Scientist: The target is an isochorismatase family protein from Hyphomicrobiales, possibly just one domain: MSLPTKLVVVMAFDLADNGELAPAFDAVQFDSEERALRSARDLSRKHHGVIAWSRDAEPNIGEYGPPTTIFQSGEIPDME

The starting binder is a nanobody: QVQLQESGGGLVQAGGSLRLSCAASGSTFSNAIMGWYRQAPGKQRELVAHSRSVDSTDYADSVKGRFTISRDNAKNTVYLQMNSLKPEDTAVYYCNALVIGSGGSVYTYWGQGTQVTVSS

Predicted structure:
């Protein structure tokens, strides 16, 4: 199998007791944007904030492009 | 900052086995996507195997059934068990880690590589 051309990730966040956003779980990688979108929609009903994003990827040289938002719901931290 | 150190390379006869190790220091390991790459002289570096954070593994077609990636999060170590080695597997093998920060930043780290030489 050739190298993947995209890195696709879903993240979710909840409010901690101190009012700050905290990750609900470790970021989850998906093998397609469609699967990531479906997961993010489900998670948006369970968590304070959810984002799905993708980046163009050249993993063999460790280079990744800027993020493209696939789905966003609720409150999330500033993305880099 | 993460440092990766490979070990376990060497000279082995065709049909033999080697187990590569990649020890990580300086950061948490459990949420990283770990991978093994290799580069033979005059060729581009290619993916051999990677282990995603949710128990997903993937292998290059040329090594399926012969190589197995595994991880021990308690030791911050990822392994590559290489069986039924062929001269075509001769290369420098590199460990790679991809870490996704809480703000969505992507951090990548490479080891210095370990030589594997398979003689016929």
């Amino acid at each position: 199998m050739s190298l993947p051309t995209k890195l696709v990730v879903v993240m979710a966040f909840d409010l901690a007791d101190n009012g700050e956003l905290a990750p609900a779980f470790d970021a989850v990688q998906f093998d397609s944007e469609e699967r990531a979108l479906r997961s993010a929609r489900d998670l948006s009903r369970k968590h304070h904030g959810v984002i799905a994003w993708s980046r163009d990827a050249e993993p063999n040289i460790g280079e990744y492009g800027p993020p493209t938002t696939i789905f966003q719901s609720g409150e999330i931290p500033d993305m880099e | 900052q993460v440092q990766l150190q490979e070990s376990g390379g060497g000279l082995v006869q065709a049909g033999g086995s080697l187990r590569l190790s990649c020890a990580a220091s300086g950061s948490t390991f459990s949420n990283a996507i770990m991978g093994w790459y290799r580069q033979a002289p005059g060729k581009q570096r290619e993916l051999v195997a990677h282990s995603r954070s949710v128990d997903s593994t993937d292998y290059a077609d040329s090594v399926k059934g012969r190589f197995t990636i595994s991880r021990d999060n308690a030791k911050n170590t990822v392994y590559l068990q290489m069986n039924s080695l062929k001269p075509e597997d001769t290369a420098v093998y590199y460990c790679n880690a991809l870490v996704i920060g809480s703000g969505g930043s992507v951090y990548t780290y490479w080891g210095q590589g370990t030589q594997v030489t398979v003689s016929s």

With residues numbered sequentially along each chain, how does it sit?

Colleague: All structures and binding effects here are computed predictions, not laboratory measurements. CDR3 lies against the target's strands, meeting Leu7, Val9, Arg55 and Tyr64, and reaches its Glu80. CDR1 and CDR2 meet the target's Gln29, while the framework's Tyr37, Arg45 and Trp110 gather around the target's Asn60.

Scientist: Is Ser102→Leu + Thr108→Gln a gain or a loss? In CDR3, Ser102 grazes the target's Met11 and Pro23, and Thr108 rests on its Tyr64.

Colleague: A predicted loss. Leu102 packs on the target's Pro23, and Gln108 hydrogen-bonds to its Tyr64 and Pro59 backbone. However, the binder's Val106 and Trp110 lose packing, which may outweigh those additions.

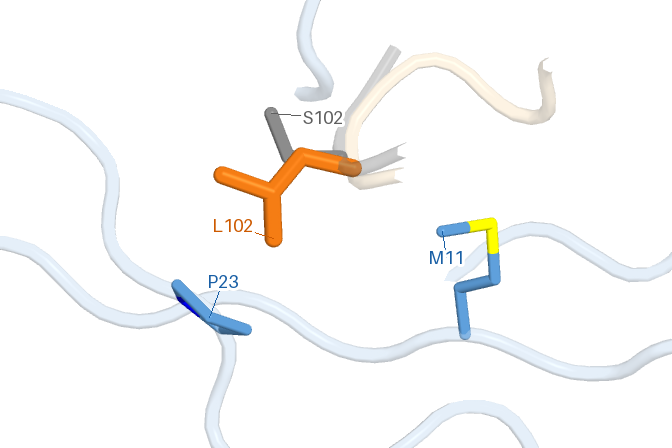
Ser102→Leu near the target's Met11 and Pro23, with the old side chain gray, the new one orange and target residues blue. Dashes in these pictures mark polar contacts in a single prediction; the text follows the consensus of the predictions, so the two can differ.

Scientist: Assume Ile33→Pro + Ile100→Ala + Ser105→Asp. Ile33, in CDR1, touches the target's Gln29, Ile100 its Val9 and Ala27, and Ser105 hydrogen-bonds to its Glu80. Does binding drop?

Colleague: Yes, it's predicted to drop sharply, with no reliable placement of the binder. Asp105 might repel the target's Glu80, but its effect can't be separated from the others.

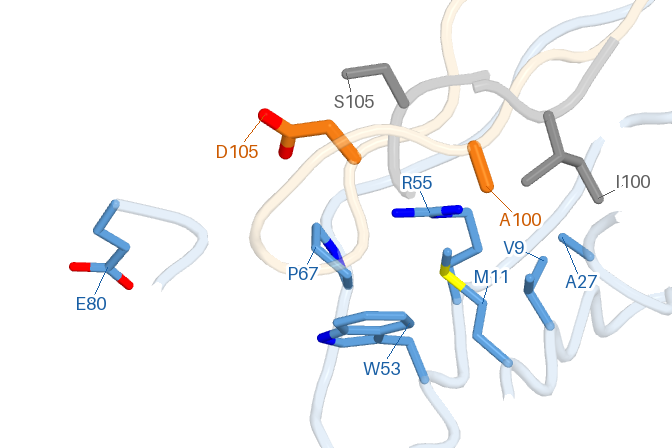
Ile100→Ala + Ser105→Asp, with the target's Val9, Ala27 and Glu80.

Scientist: Does Val54→Ser + Gly104→Phe push affinity up or down? Val54, in CDR2, brushes the target's Val28, and Gly104's backbone bonds to its Arg55.

Colleague: Up, by prediction, so this becomes the baseline. The binder shifts, and Ser54 lies lightly against the target's Asp31. Phe104 keeps the Arg55 bond, pairs backbones with the target's Met79, and nestles among its Ile51, Trp53, Pro67, Met79 and Glu80. Burying a ring in that largely hydrophobic pocket plausibly helps, though neither change is tested alone.

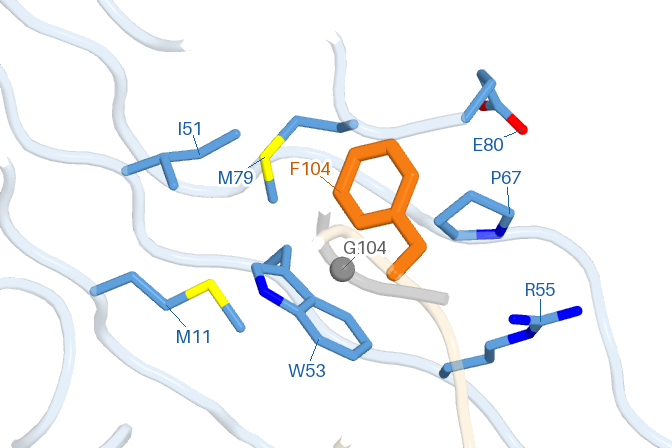
Gly104→Phe among the target's Ile51, Trp53, Pro67 and Met79.

Scientist: Claim: Ile33→Pro + Arg52→Lys + Ile100→Ala beats the baseline. Ile33 now touches the target's Leu7 and Gln29, and Ile100 its Val9, Ala27 and Gln29. Arg52, in CDR2, bonds to the target's Lys6 backbone and touches Asp31. Agree?

Colleague: Agreed, it's predicted to bind better, and all three carry forward. Pro33 keeps the Leu7 contact, and Lys52 lies along the target's Pro4 and Thr5, bonding to its Leu3 backbone. Ala100's backbone and the binder's Asn31 both gain bonds to the target's Gln29. Smaller side chains may let the loops settle closer. Pro33 and Ala100 fared badly earlier, so context evidently matters.

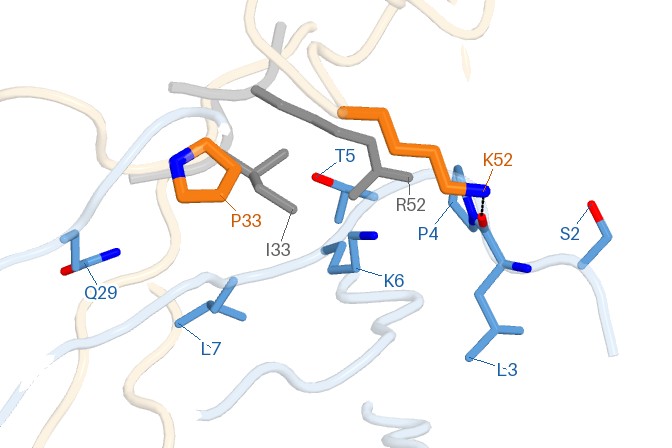
Arg52→Lys + Ile33→Pro by the target's Leu3, Thr5 and Leu7, with the old binder laid onto the new pose.

Scientist: How would Pro33→Ile + Ser54→Trp + Gly103→Leu alter the interaction? Pro33 sits on the target's Leu7, Ser54 pairs backbones with its Asp31, and Gly103 skims its Met11, Trp53 and Met79.

Colleague: It's expected to weaken it greatly. Ile33 and Leu103 add packing, but Trp54 loses the backbone pairing, and the framework's Tyr37 loses its bond to the target's Glu58. The extra bulk may unseat the binder.

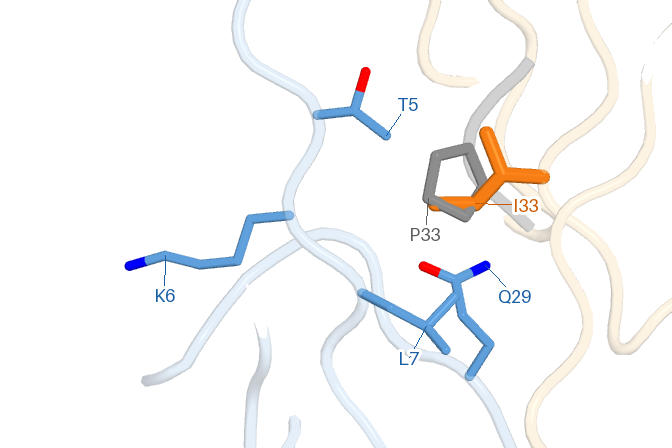
Pro33→Ile beside the target's Thr5, Leu7 and Gln29.

Scientist: Gain or loss for Pro33→Leu + Ser51→Thr + Phe104→Leu? Pro33 touches the target's Leu7, Ser51's backbone in CDR2 bonds to its Thr5, and Phe104 fills the pocket.

Colleague: A large predicted loss. Leu33 still meets Leu7, but Thr51 has no lasting contact. Leu104 misses the target's Ile51, Glu80 and Met79 backbone, suggesting that hydrophobic character alone doesn't replace the ring.

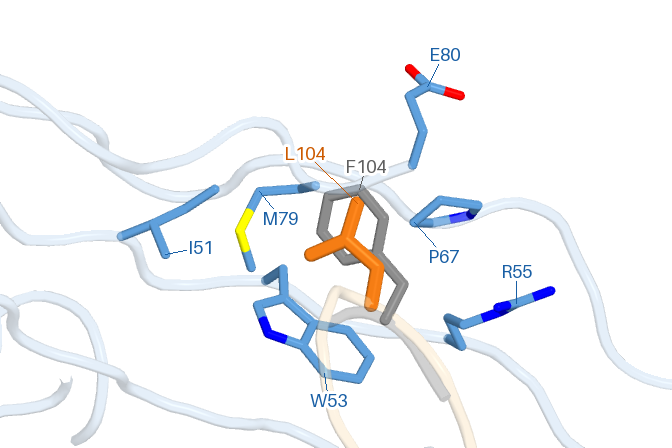
Phe104→Leu among the target's Ile51, Trp53 and Met79.

Scientist: Suppose Asp58→Lys + Ala100→Val. Asp58, in CDR2, rests on the target's Pro4, while Ala100 touches its Val9 and bonds to Gln29. Does binding fall?

Colleague: Yes, steeply in the prediction. Lys58 hardly reaches Pro4. Val100 touches the target's Val9 and Trp53 but leaves Gln29, as does the binder's Asn31. The branched side chain may disturb that polar network.

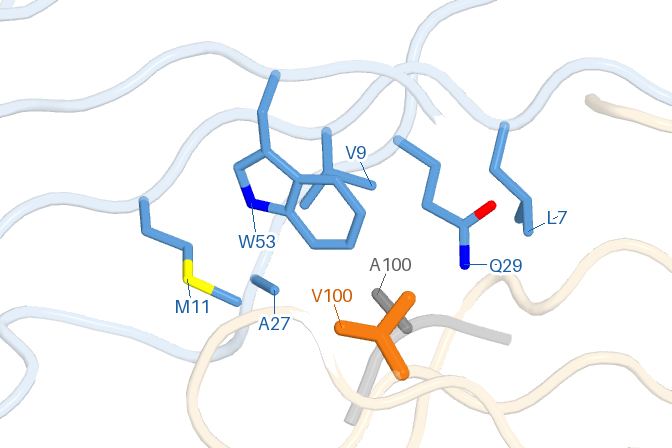
Ala100→Val near the target's Val9, Gln29 and Trp53.

Scientist: Up or down for Ser54→Tyr + Gly103→Arg + Phe104→Thr? Ser54 pairs with the target's Asp31, Gly103 skims its Trp53, and Phe104 packs against that tryptophan.

Colleague: Far down, as modelled, with no dependable pose. Threonine probably underfills the pocket, and the two larger residues may crowd their surroundings.

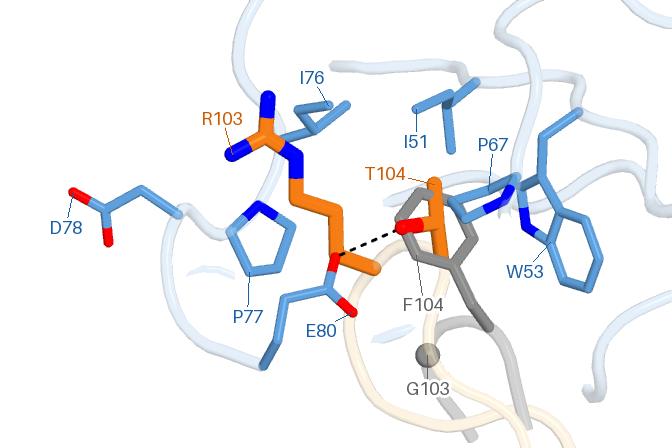
Phe104→Thr + Gly103→Arg near the target's Ile51, Trp53 and Pro67.

Scientist: I propose that Ala32→Ser + Lys52→Gln + Thr108→Val binds better. Ala32, in CDR1, grazes the target's Gln29, Lys52 bonds to its Leu3 backbone, and Thr108 now bonds to its Tyr64. Do you agree?

Colleague: No, predicted binding is much worse, and the placement is uncertain. Valine lacks the hydroxyl of Thr108, and glutamine lacks the charge and reach of Lys52, so both bonds may suffer.

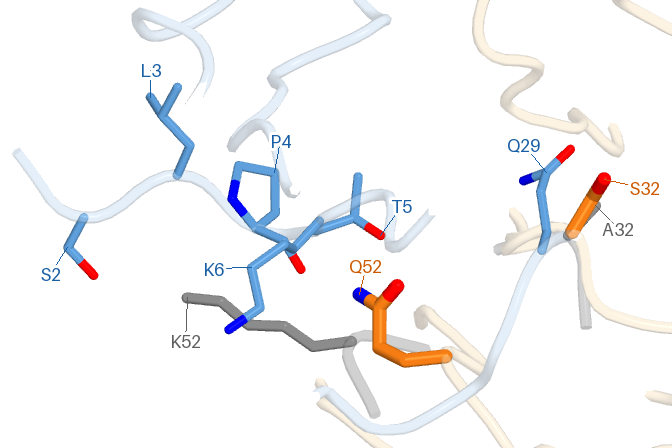
Lys52→Gln + Ala32→Ser by the target's Leu3, Thr5 and Gln29, with the variant laid onto the earlier design's pose.

Scientist: What would Lys52→His + Phe104→Tyr do? Lys52 runs along the target's Leu3, Pro4 and Thr5, and Phe104 occupies the Trp53 pocket.

Colleague: It's predicted to weaken binding. Tyr104 keeps the phenylalanine's contacts. His52 bonds to the target's Thr5 but gives up Leu3 and Pro4, and the binder's Tyr37 loses the target's Glu58 and Pro59. The shorter histidine could be responsible, though a cost from tyrosine's hydroxyl remains possible.

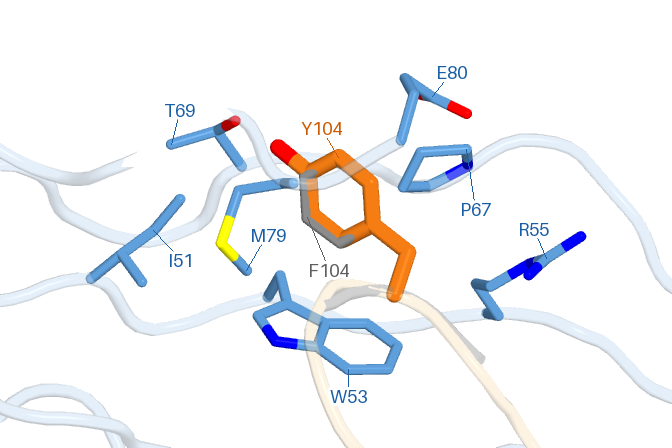
Phe104→Tyr among the target's Ile51, Trp53, Pro67 and Met79.

Scientist: Is Gly103→Asp + Phe104→Leu + Val106→Thr a gain or a loss? Gly103 borders the pocket that holds Phe104, and Val106 lies on the target's Leu7 and Tyr64.

Colleague: A heavy predicted loss, without a trustworthy pose. Removing the ring while putting polar groups against hydrophobic surface probably leaves CDR3 poorly anchored.

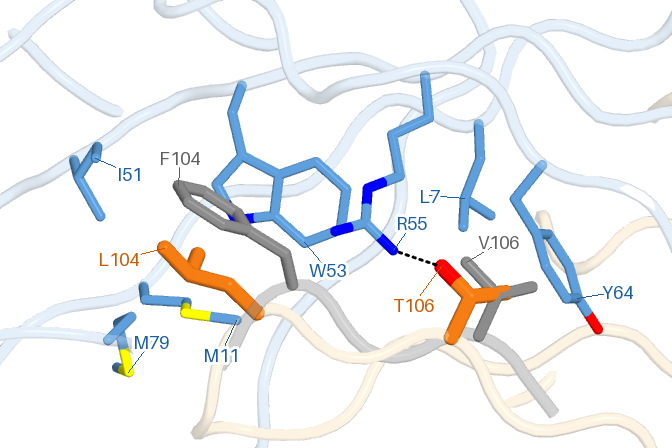
Phe104→Leu + Val106→Thr with the target's Leu7, Trp53 and Tyr64.

Scientist: Assume Pro33→Arg + Phe104→Ile. Pro33 rests on the target's Leu7, and Phe104 spans its Ile51, Trp53 and Met79. Does binding drop?

Colleague: Yes, the computed drop is large. Arg33 trades Leu7 for bonds to the target's Lys6 and Phe30 backbones, and the binder's Asn31 loses its packing. Ile104 keeps most pocket contacts but misses Ile51. The new bonds apparently don't repay the lost fit.

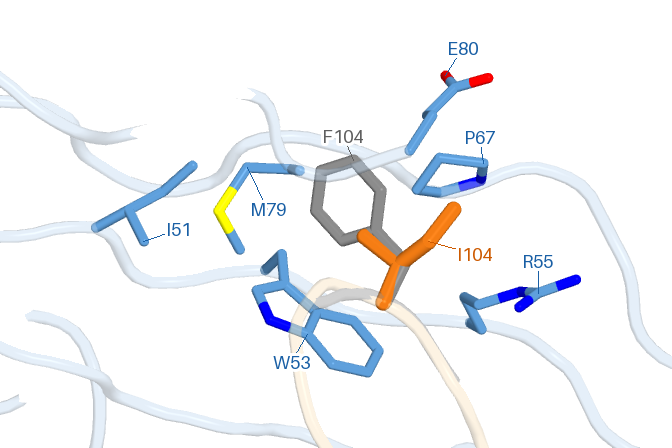
Phe104→Ile among the target's Ile51, Trp53 and Arg55.

Scientist: Which way does Ala32→Ser + Ser54→Pro + Phe104→Arg move affinity? Ala32 brushes the target's Gln29, Ser54 pairs with its Asp31, and Phe104 sits in the pocket.

Colleague: Strongly down, by prediction. Ser32 bonds to the target's Gln29 and Arg104 to its Thr69, but Arg104 misses Ile51 and brings charge into hydrophobic surroundings. Pro54 loses Asp31, perhaps because proline has no backbone NH to donate.

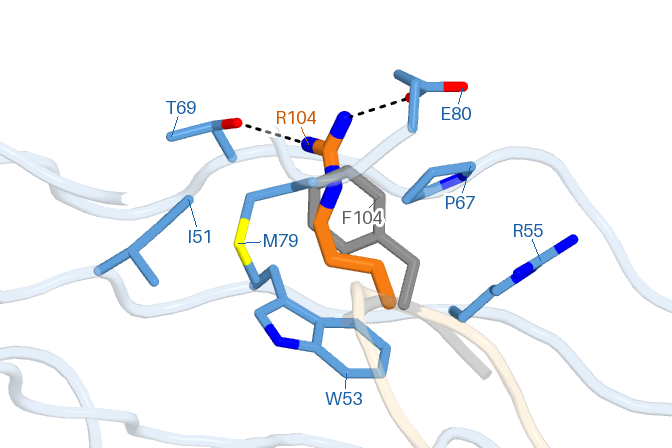
Phe104→Arg with the target's Ile51, Trp53 and Thr69.

Scientist: Claim: Asp58→Arg + Phe104→Gly + Val106→Arg improves on the baseline. Asp58 touches the target's Pro4, Phe104 its pocket, and Val106 its Leu7 and Tyr64. Agree?

Colleague: I disagree, as predicted binding is far worse and no convincing pose emerges. Glycine would empty the pocket, and Arg106 likely suits the nonpolar patch poorly.

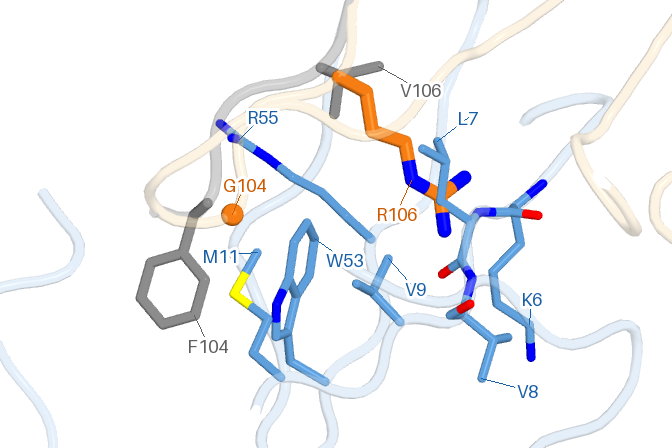
Phe104→Gly + Val106→Arg near the target's Leu7, Trp53 and Arg55, with the variant laid onto the earlier design's pose.

Scientist: How would Thr28→Asn + Phe29→Pro + Asp58→Ser affect things? The first two, in CDR1, have no consistent target contact, and Asp58 touches the target's Pro4.

Colleague: It's expected to strengthen binding, making this the baseline. Asn28 stays off the target, Pro29 packs on the target's Gln29, and Ser58 adds a bond to its Pro4 backbone. A small hydroxyl seems to suit that spot, though the credit may be shared.

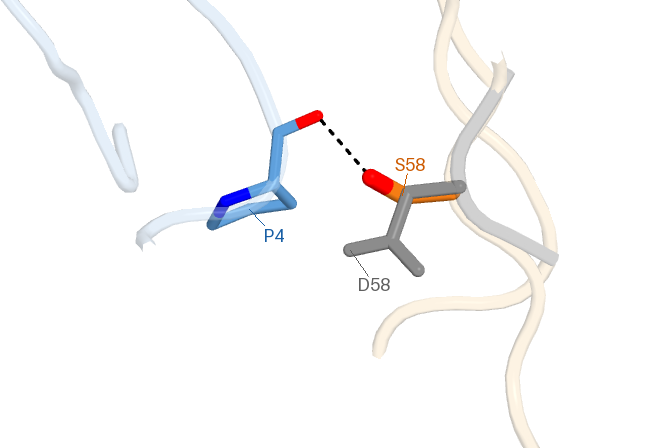
Asp58→Ser beside the target's Pro4.

Scientist: Gain or loss with Ser58→His + Val99→Ala? Ser58 bonds to the target's Pro4, and Val99, in CDR3, only skims its Leu7 and Gln29.

Colleague: A predicted loss. His58 keeps the packing without the bond. Ala99 remains peripheral, but the neighbouring Leu98 leaves the target's Leu7. Either loss could matter.

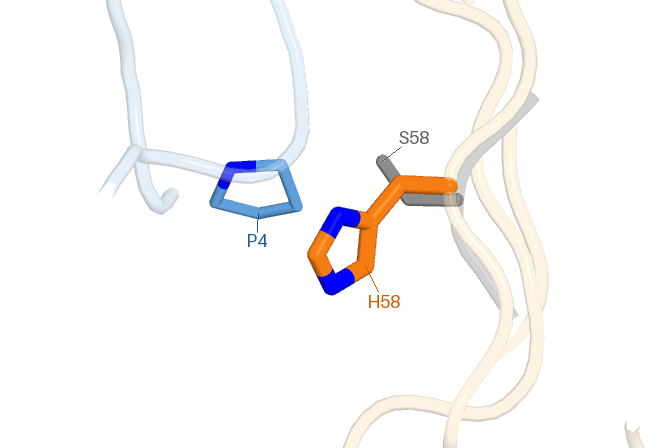
Ser58→His beside the target's Pro4.

Scientist: Suppose Phe104→Gly + Thr108→His. Phe104 fills the pocket, while Thr108 touches the target's Pro59 and bonds to its Tyr64. Does binding fall?

Colleague: Yes, it's predicted to fall a long way, with no well-defined pose. The starting design had Gly104, but the shifted arrangement may depend on the ring, and His108 may also fit poorly.

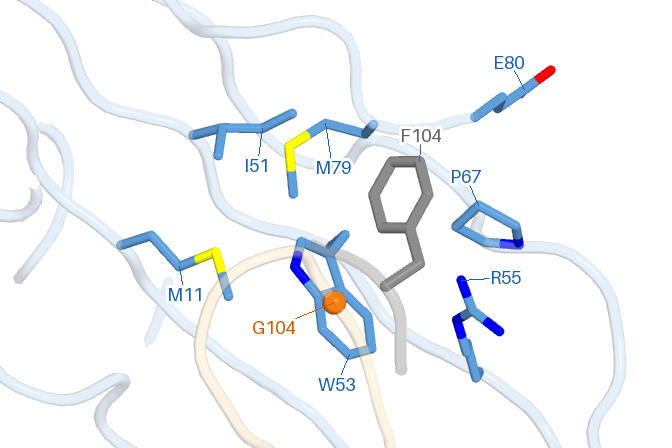
Phe104→Gly with the target's Ile51, Trp53 and Met79.

Scientist: Up or down for Ala100→Val + Gly103→Leu + Phe104→Leu? Ala100 meets the target's Val9 and Gln29, Gly103 grazes its Met11, and Phe104 packs on its Trp53.

Colleague: Far down in the prediction, again without a credible placement. Nearby aliphatic bulk apparently can't stand in for the ring.

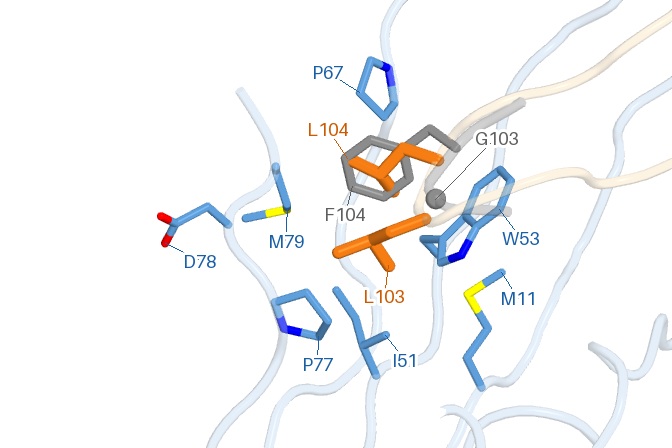
Phe104→Leu + Gly103→Leu near the target's Met11, Ile51 and Trp53.

Scientist: Which design is best overall?

Colleague: The one carrying Thr28→Asn + Phe29→Pro + Ile33→Pro + Arg52→Lys + Val54→Ser + Asp58→Ser + Ile100→Ala + Gly104→Phe. It is predicted to bind far better than the start, with a confidently modelled interface: QVQLQESGGGLVQAGGSLRLSCAASGSNPSNAPMGWYRQAPGKQRELVAHSKSSDSTSYADSVKGRFTISRDNAKNTVYLQMNSLKPEDTAVYYCNALVAGSGFSVYTYWGQGTQVTVSS

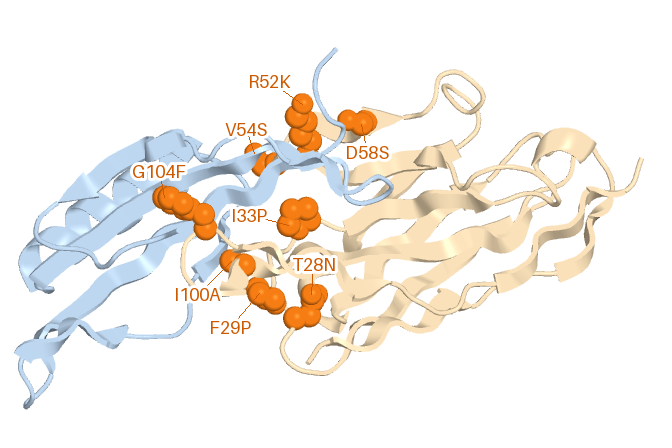
The final complex, with the target pale blue, the binder pale orange and side chains that differ from the start as orange spheres.

Scientist: What does this target want from a binder?

Colleague: The changes came in groups, so preferences at single positions are inferences. The predictions favor an aromatic ring at binder position 104, in the pocket formed by the target's Ile51, Trp53, Pro67 and Met79. They also favor compact nonpolar residues, the binder's Pro33 and Val106, on the target's Leu7, and a small Ala100 alongside Asn31 at the target's Gln29.

Around these, the binder's Ser51, Lys52 and Ser58 hydrogen-bond along the target's Leu3 to Thr5, Ser54 pairs with its Asp31, and Thr108 bonds to its Tyr64. The framework's Tyr37 and Arg45 hold the target's Glu58 and Asn60.

The predictions argue against nonaromatic replacements at binder position 104, bulk at 54, 58 and 103, and polar or charged side chains at 106. Added contacts tend to disappoint when they come at the expense of the existing fit.